# Nanobody mutations against a Trichuris nuclear transport factor 2 domain-containing protein

The target is a nuclear transport factor 2 domain-containing protein from Trichuris.

Target sequence: MTEETSRDMTIASNVATLFLRLYHKRNLYGHLSREAENLFMPDAVLIFDGNQLTSVQNIAQFYRSVHNVTSEVIHCDAQLLRRPHMPYVVMAVVTIEVDETSATQKRVYHTLVLMKNDNHYKIKSAIVRHMPI

Starting nanobody, numbered sequentially along the chain: QVQLQESGGGLVQAGGSLRLSCAASGNSYGFLIMGWYRQAPGKEREFVAGIASIGIINYADSVKGRFTISRDNAKNTVYLQMNSLKPEDTAVYYCAVETLVGTRYLKTQLYWGQGTQVTVSS

Predicted complex (target, then binder):
């Protein structure tokens, strides 16, 4: 693995980590959810349990409205795919989410496509599926 | 291990300015979020400002427009420029950093500085 590939994977992992924490009730990022638009490509699409959300503003607003949830990552697989002018990272992330109000637990599958934008990665696509334990 | 070195606190008159610095070292994954919190006597520690490695910035409402956070990724150093200081800004200011400690499970760890006193006199 080259040093450039390792750096790209680290940067993408940082973005994915921020994305997964957008709605944590006990968020030590301060008010990161107020700036959530910066995590997404302008043309990003979120599929949330089969419901499509487009527009960065709508995606960010959706995540600002979610709260009282905690999560823990139990699996993360990632692959850097090199296209001549547009490297991207595909990530498969599995979390266990707990609704703090009901104590209901769910296994949540995330498929993320992150594209390199300048010296950063941004989310181009997210598919999120909640499943029973 | 992550180590934090804070500097820049002190005593200043209301309306004045101070610049805080916090240099972080000891992590190969870089720093996901760097930020500043403060704690006044008898109060809970509160968020002041945060900056993510990708440049996302957030401020507490009470400091927005007066404080500016920035980071130098090459030096792993975060700065807080505090302008138009008020007596209610008097507090111990803590640098905080969060970093990945592994990418397989996206695990993170939060580290705190020792704190630096900022006192704003009337």
């Amino acid at each position: 693995m080259t040093e450039e590939t390792s750096r790209d994977m680290t940067i993408a992992s940082n973005v994915a980590t921020l994305f997964l924490r957008l709605y944590h009730k006990r968020n030590l990022y301060g008010h990161l959810s107020r700036e959530a638009e910066n995590l997404f490509m302008p043309d990003a699409v979120l599929i949330f349990d089969g419901n499509q959300l487009t527009s960065v503003q709508n995606i960010a607003q959706f995540y600002r409205s979610v709260h009282n949830v905690t999560s823990e990552v139990i699996h993360c697989d990632a692959q850097l795919l090199r296209r001549p002018h547009m490297p991207y990272v595909v990530m498969a992330v599995v979390t266990i989410e707990v609704d703090e109000t009901s104590a209901t637990q769910k296994r949540v599958y995330h498929t993320l496509v992150l594209m390199k934008n300048d010296n950063h990665y941004k989310i181009k696509s997210a598919i999120v599926r909640h499943m029973p334990i | 291990q992550v180590q934090l070195q804070e500097s820049g606190g002190g005593l200043v008159q209301a309306g004045g300015s101070l610049r805080l610095s916090c240099a972080a070292s000891g992590n190969s994954y870089g720093f996901l979020i760097m930020g500043w919190y403060r704690q006044a006597p008898g109060k809970e520690r509160e968020f002041v400002a945060g900056i993510a490695s990708i440049g996302i910035i957030n401020y507490a409402d009470s400091v927005k427009g007066r404080f500016t956070i920035s980071r130098d990724n090459a030096k792993n150093t975060v700065y807080l420029q505090m302008n138009s200081l008020k007596p209610e800004d008097t507090a111990v200011y803590y640098c905080a950093v969060e970093t990945l400690v592994g990418t397989r499970y996206l695990k993170t760890q939060l580290y705190w500085g020792q704190g630096t006193q900022v006192t704003v006199s009337s």

All structures and binding effects here come from computational predictions, and none was measured.

## The CDR2 and CDR3 loops

Y59→R was predicted to be affinity-neutral. Neither tyrosine nor arginine made a steady target contact from this CDR2 position, so the new charge presumably had nothing to act on. The starting design remained the parent.

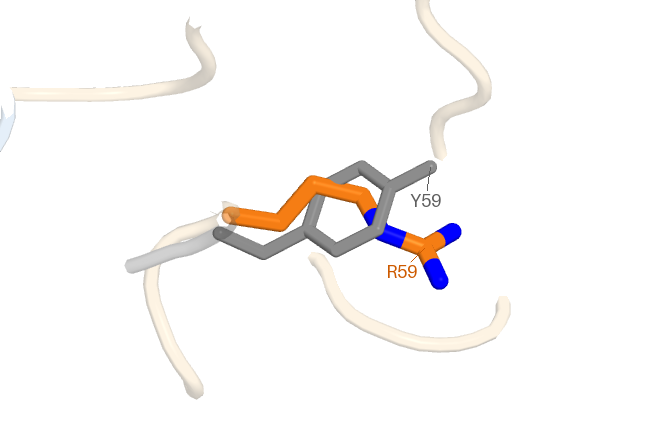
Y59→R, with the old side chain gray and the new one orange; target residues, blue in these close-ups, are too distant to appear here. Here and below, any dashes link polar atoms that lie close in one sampled model; the discussion ignores those that don't recur across predictions.

Judged against the parent, G55→S/Y105→V/T108→I had a far looser predicted hold. In the parent's CDR3, Y105 lay against target I74 and H75, and T108 hydrogen-bonded to target R21; G55 in CDR2 had no steady partner. Valine has less reach than tyrosine, and isoleucine cannot hydrogen-bond through its side chain. The mutant could not be placed reliably, however, and no single mutation could be blamed. It was dropped.

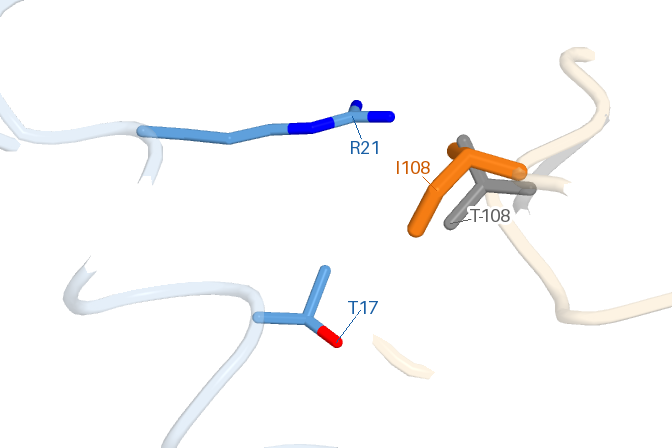
T108→I beside target T17 and R21, with the mutant laid onto the parent's pose.

## CDR1 and the target's first helix

I33→G came out superior to the parent in predicted binding. In CDR1, I33 had packed against target L18 and Y29, whereas glycine only grazed target L28 and Y29. Binder I56 lost target L39, but A96 now packed on target L28 and E98 gained a hydrogen bond to target Y29. Removing a branched side chain may have let the target's L28–Y29 loop settle closer. This mutant became the parent.

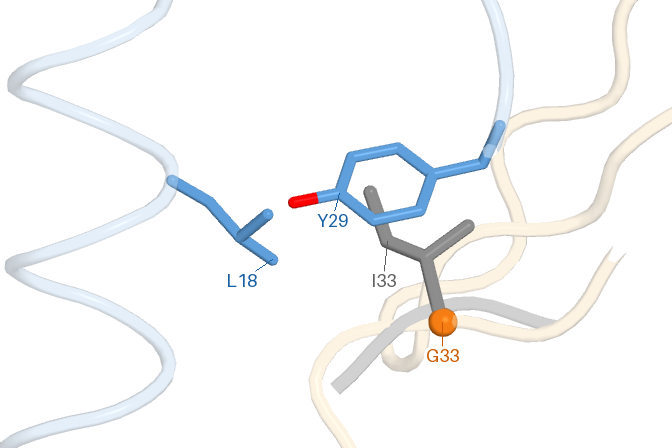
I33→G beside target L18 and Y29.

The prediction for binder Y29→F was strongly affinity-reducing, with no dependable pose. This CDR1 tyrosine had only brushed target T10 and N14, and the mutation removed just its hydroxyl. Such light contacts did not explain so large an effect. Tyrosine stayed.

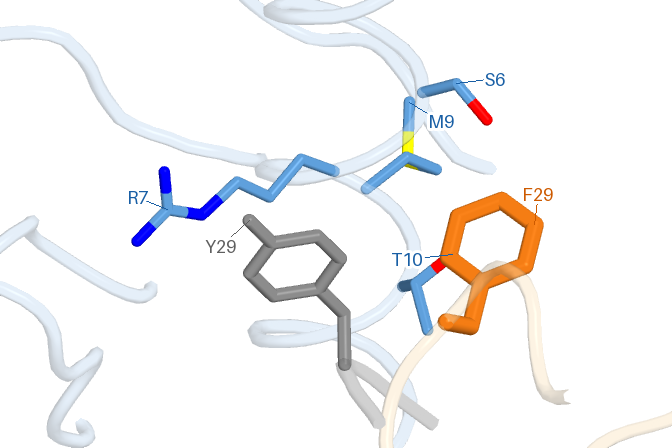
Binder Y29→F near target S6, R7, M9 and T10, overlaid on the parent's pose.

Binder Y29→F/T103→S/L106→V also had a far looser modelled hold than the parent and no trustworthy pose. In CDR3, T103 had rested on target S13, and L106 on target S13, V73, C76 and V93. Smaller side chains might fill that space less well, but Y29→F had done similar damage alone, so their own cost was unclear. None was kept.

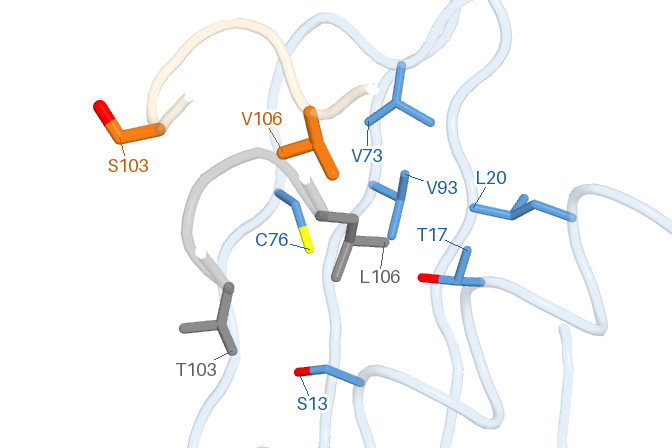
L106→V and T103→S among target S13, T17, L20, V73, C76 and V93.

## Around target L28 and Y29

A52→L was about indistinguishable from the parent in predicted binding. Both side chains packed against target Y29 from CDR2, while the mutant lost the contacts of binder L32 with target Y29 and of binder I56 with target L32. The extra bulk seemed to fit without earning anything, and alanine stayed.

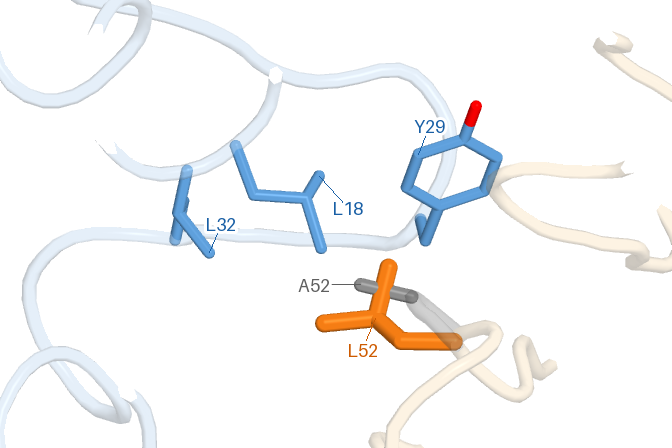
A52→L beside target L18, Y29 and L32.

I51→V, next door in CDR2, was computed to be affinity-neutral. Either residue only skimmed target Y29, so a lost methyl group probably mattered little. Binder A52 picked up target L18, but the parent was unchanged.

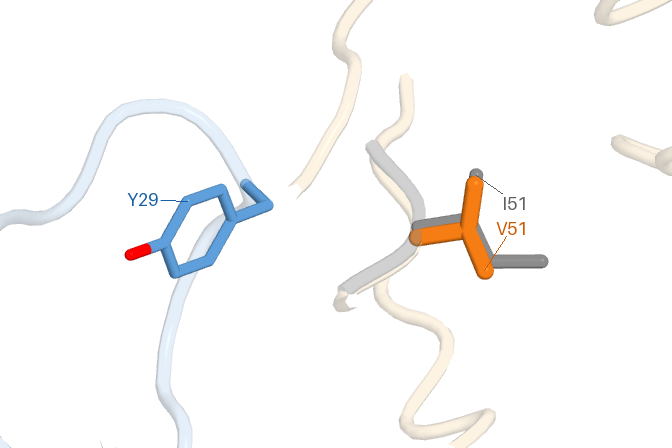
I51→V near target Y29.

With M34→Y, the predicted hold was firmer than the parent's. Like methionine, the tyrosine made only marginal contact with target L28 and Y29. The difference lay elsewhere: framework W112 took up packing on target L28 as binder L110 let go. The benefit was probably indirect, perhaps through the ring altering how CDR1 sat against its neighbours. This became the parent.

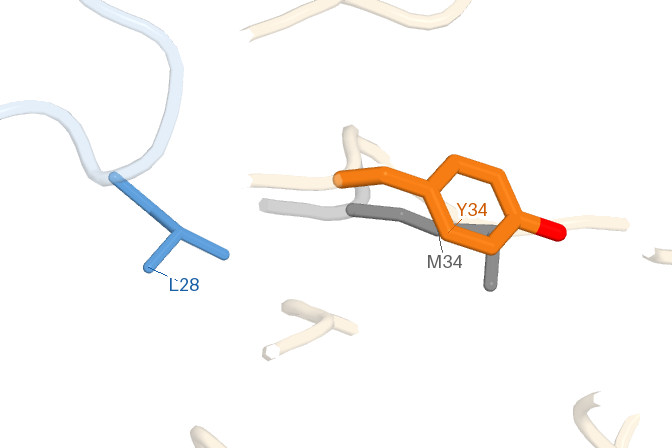
M34→Y near target L28.

Set against that parent, Y34→M/G102→R/T108→S was far inferior in predicted binding and could not be positioned with confidence. It undid the previous gain, put a long cation at a CDR3 glycine with no steady target contact, and trimmed the threonine bonded to target R21. Serine retains a hydroxyl, and M34 had allowed a pose before, so the old contacts offered no clear explanation. The mutant was discarded.

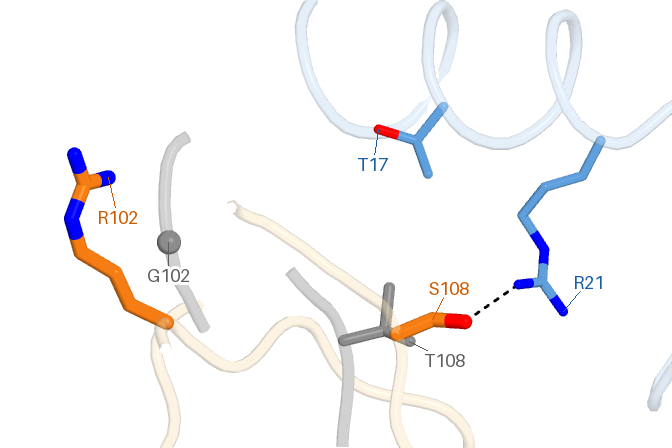
T108→S and G102→R, with target T17 and R21.

F31→I/G35→A/Q109→Y was predicted to be affinity-enhancing. In CDR1, A35 packed on target L28, which glycine had hardly reached, and I31 grazed target N14, where phenylalanine had made no steady contact. CDR3 position 109 had no lasting partner either way. Binder Y29 gained packing on target I11 and a backbone hydrogen bond with target N14, and A52 reached target L18. A methyl group against leucine and a better seated CDR1 were both plausible causes, though no mutation was tested alone. All three were carried forward.

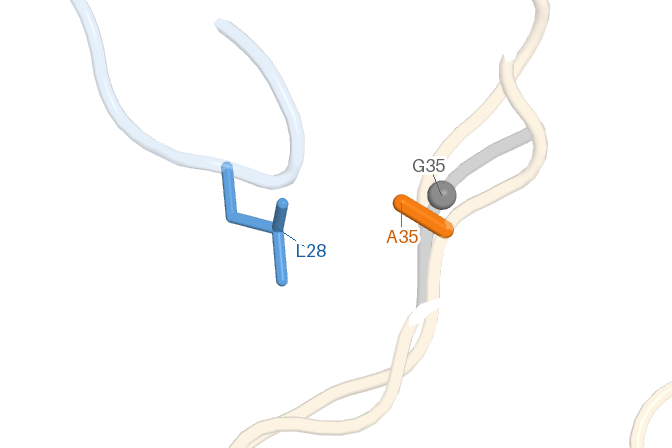
G35→A beside target L28.

## The helix face and its flanks

Binder G30→S/I56→V/T103→K had a far looser predicted hold than this new parent. S30 hydrogen-bonded to target N14, which glycine had only brushed, and binder L100 gained packing there. In CDR2, however, V56 kept only target E35 of isoleucine's partners L32, E35 and N38. K103 grazed target M9 and S13 instead of S13 and C76, and binder Y29 came away from target R7, T10 and I11. The new contacts apparently could not pay for the lost packing, and the parent stayed.

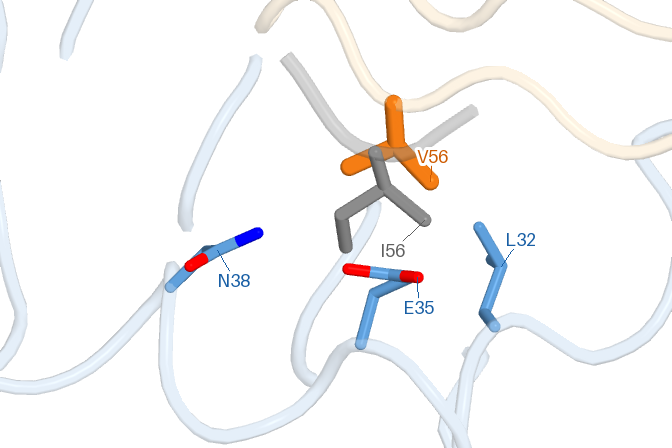
I56→V beside target L32, E35 and N38.

T103→K alone was also far inferior in computed binding. Threonine's light touch on target S13 and C76 gave way to no steady contact. Binder S53 gained a hydrogen bond to target N14, Y105 reached target M9 and L106 reached target A16, but binder Y29 again lost target R7, T10 and I11. The long, charged side chain seemed to disturb how the loops met the helix, and it was not kept.

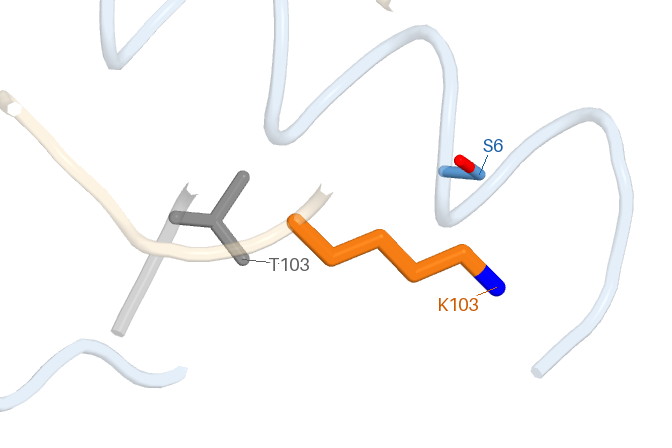
T103→K near target S6, with the parent laid onto the mutant's pose.

Binder Y29→W/L32→F/A35→L, all in CDR1, was predicted to be strongly affinity-reducing. W29 still packed on target R7, T10 and I11 but lacked the backbone hydrogen bond with target N14. F32 added target R21 to leucine's N14, T17 and L18, and L35 reached target Y29 as well as L28. Yet the pose shifted: framework Y37 lost its packing and hydrogen bond to target L28, and F47 lost target Y29. The combined bulk probably pushed the framework off that loop, and the mutant was dropped.

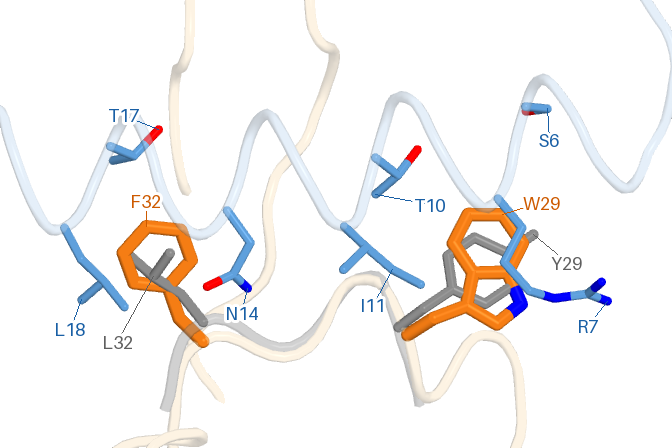
Binder Y29→W and L32→F along target S6, R7, T10, I11, N14, T17 and L18.

## Target R21 and the rim of the interface

E98→V left the predicted hold far looser than the parent's, with no reliable pose. This CDR3 glutamate had formed a salt bridge with target R21, and had both hydrogen-bonded to and packed against target Y29. Valine is short and has neither a charge nor a side-chain acceptor, which likely left those polar groups without their partner. Glutamate stayed.

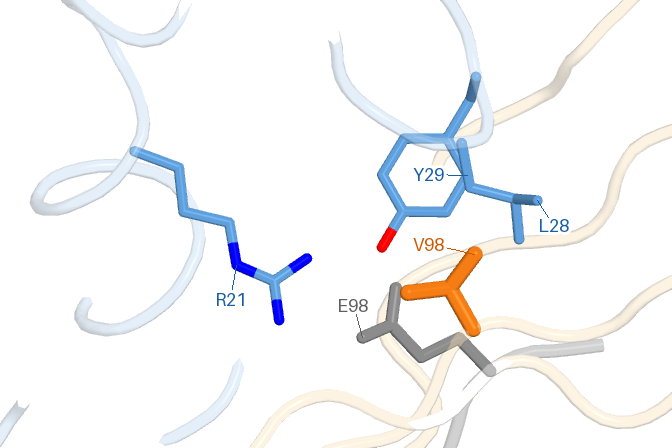
E98→V near target R21, L28 and Y29, superposed on the parent's pose.

On its own, I56→V was inferior to the parent in modelled binding. Valine kept target L32 and E35 but no longer reached N38. Binder Y29 and L100 also lost target T10, and A52 lost target L18. Isoleucine's extra carbon therefore seemed to help seat the wider interface, and it was retained.

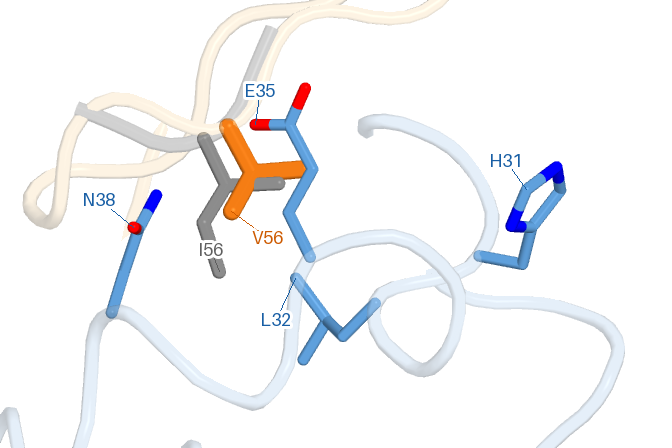
I56→V among target H31, L32, E35 and N38.

Binder G30→S/T103→K/Y105→T was predicted to be affinity-reducing. S30 only brushed target T10 and N14, as glycine had. K103 this time packed on and hydrogen-bonded to target S6 and made a backbone hydrogen bond with S13, while I56 gained target L39. T105, though, gave up tyrosine's packing on target I74 and H75 and merely grazed V73 and C76. As in every K103 mutant, binder Y29 lost target R7, T10 and I11. The new bonds may explain why the drop was smaller than with lysine alone, but the parent stayed.

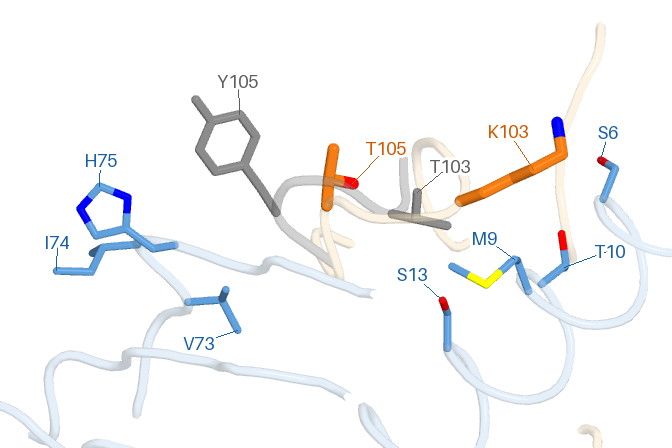
T103→K and Y105→T, with target S6, M9, T10, S13, V73, I74 and H75.

For N58→H in CDR2, the computed hold was far looser than the parent's. Asparagine had hydrogen-bonded to the backbone of target Y29 and H31 and packed on G30. Histidine packed on target G30 and H31 without those bonds. A small amide can both donate and accept, and the bulkier ring presumably could not match its geometry. Asparagine was kept.

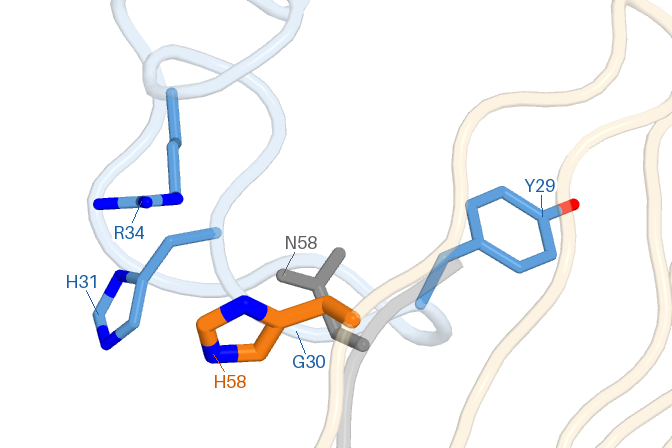
N58→H beside target Y29, G30, H31 and R34.

Y105→F was inferior to the parent in predicted binding. Both rings lay against target I74 and H75, so the contacts did not reveal why the hydroxyl mattered. Tyrosine stayed.

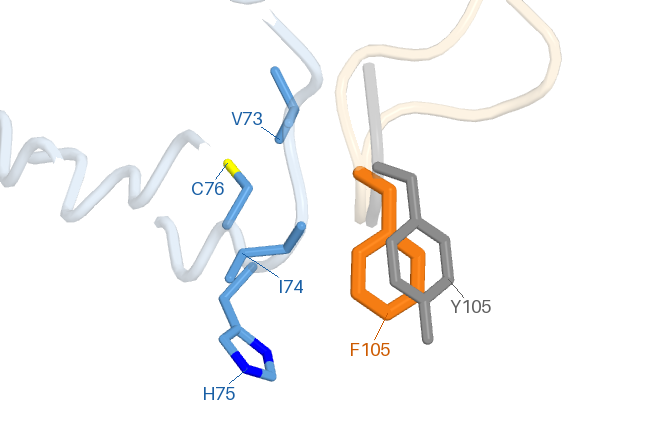
Y105→F against target V73, I74, H75 and C76.

## What this target wants

The best design carried F31→I/I33→G/M34→Y/G35→A/Q109→Y. Its predicted binding was far better than the starting nanobody's, and its interface was modelled with confidence.

Final sequence: QVQLQESGGGLVQAGGSLRLSCAASGNSYGILGYAWYRQAPGKEREFVAGIASIGIINYADSVKGRFTISRDNAKNTVYLQMNSLKPEDTAVYYCAVETLVGTRYLKTYLYWGQGTQVTVSS

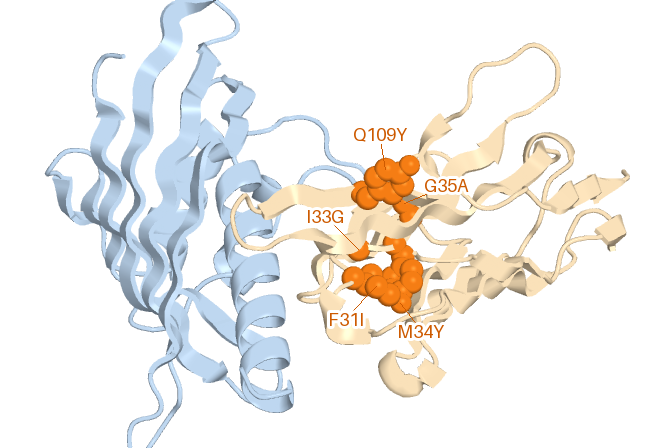
The final complex, with the target pale blue, the binder pale orange and the side chains that differ from the start as orange spheres.

The predictions favored a close fit around the target's L28–H31 loop. Binder A35, Y37, A96, L110 and W112 surrounded target L28, while F47 and A52 met target Y29. Glycine at binder position 33 and tyrosine at 34 seemed to help indirectly, and alanine at 35 belonged to a favored combination.

The clearest polar preferences were an acid at binder position 98, facing target R21 and Y29, and a small amide at 58 for the loop's backbone. T108 also bonded to target R21, though it was never mutated alone.

On the flanks, the models preferred tyrosine at binder position 29 along the first helix, isoleucine at 56 to reach target N38, and tyrosine at 105 over target I74 and H75. Binder L32 and L106 supplied aliphatic packing, and R104 paired backbone to backbone with target C76.

The mutations tried at binder positions 51, 52 and 59 made little predicted difference. The predictions argued against lysine at 103, phenylalanine at 29 or 105, enlarging several CDR1 side chains at once, and giving up the polar contacts of 58 or 98 for packing alone.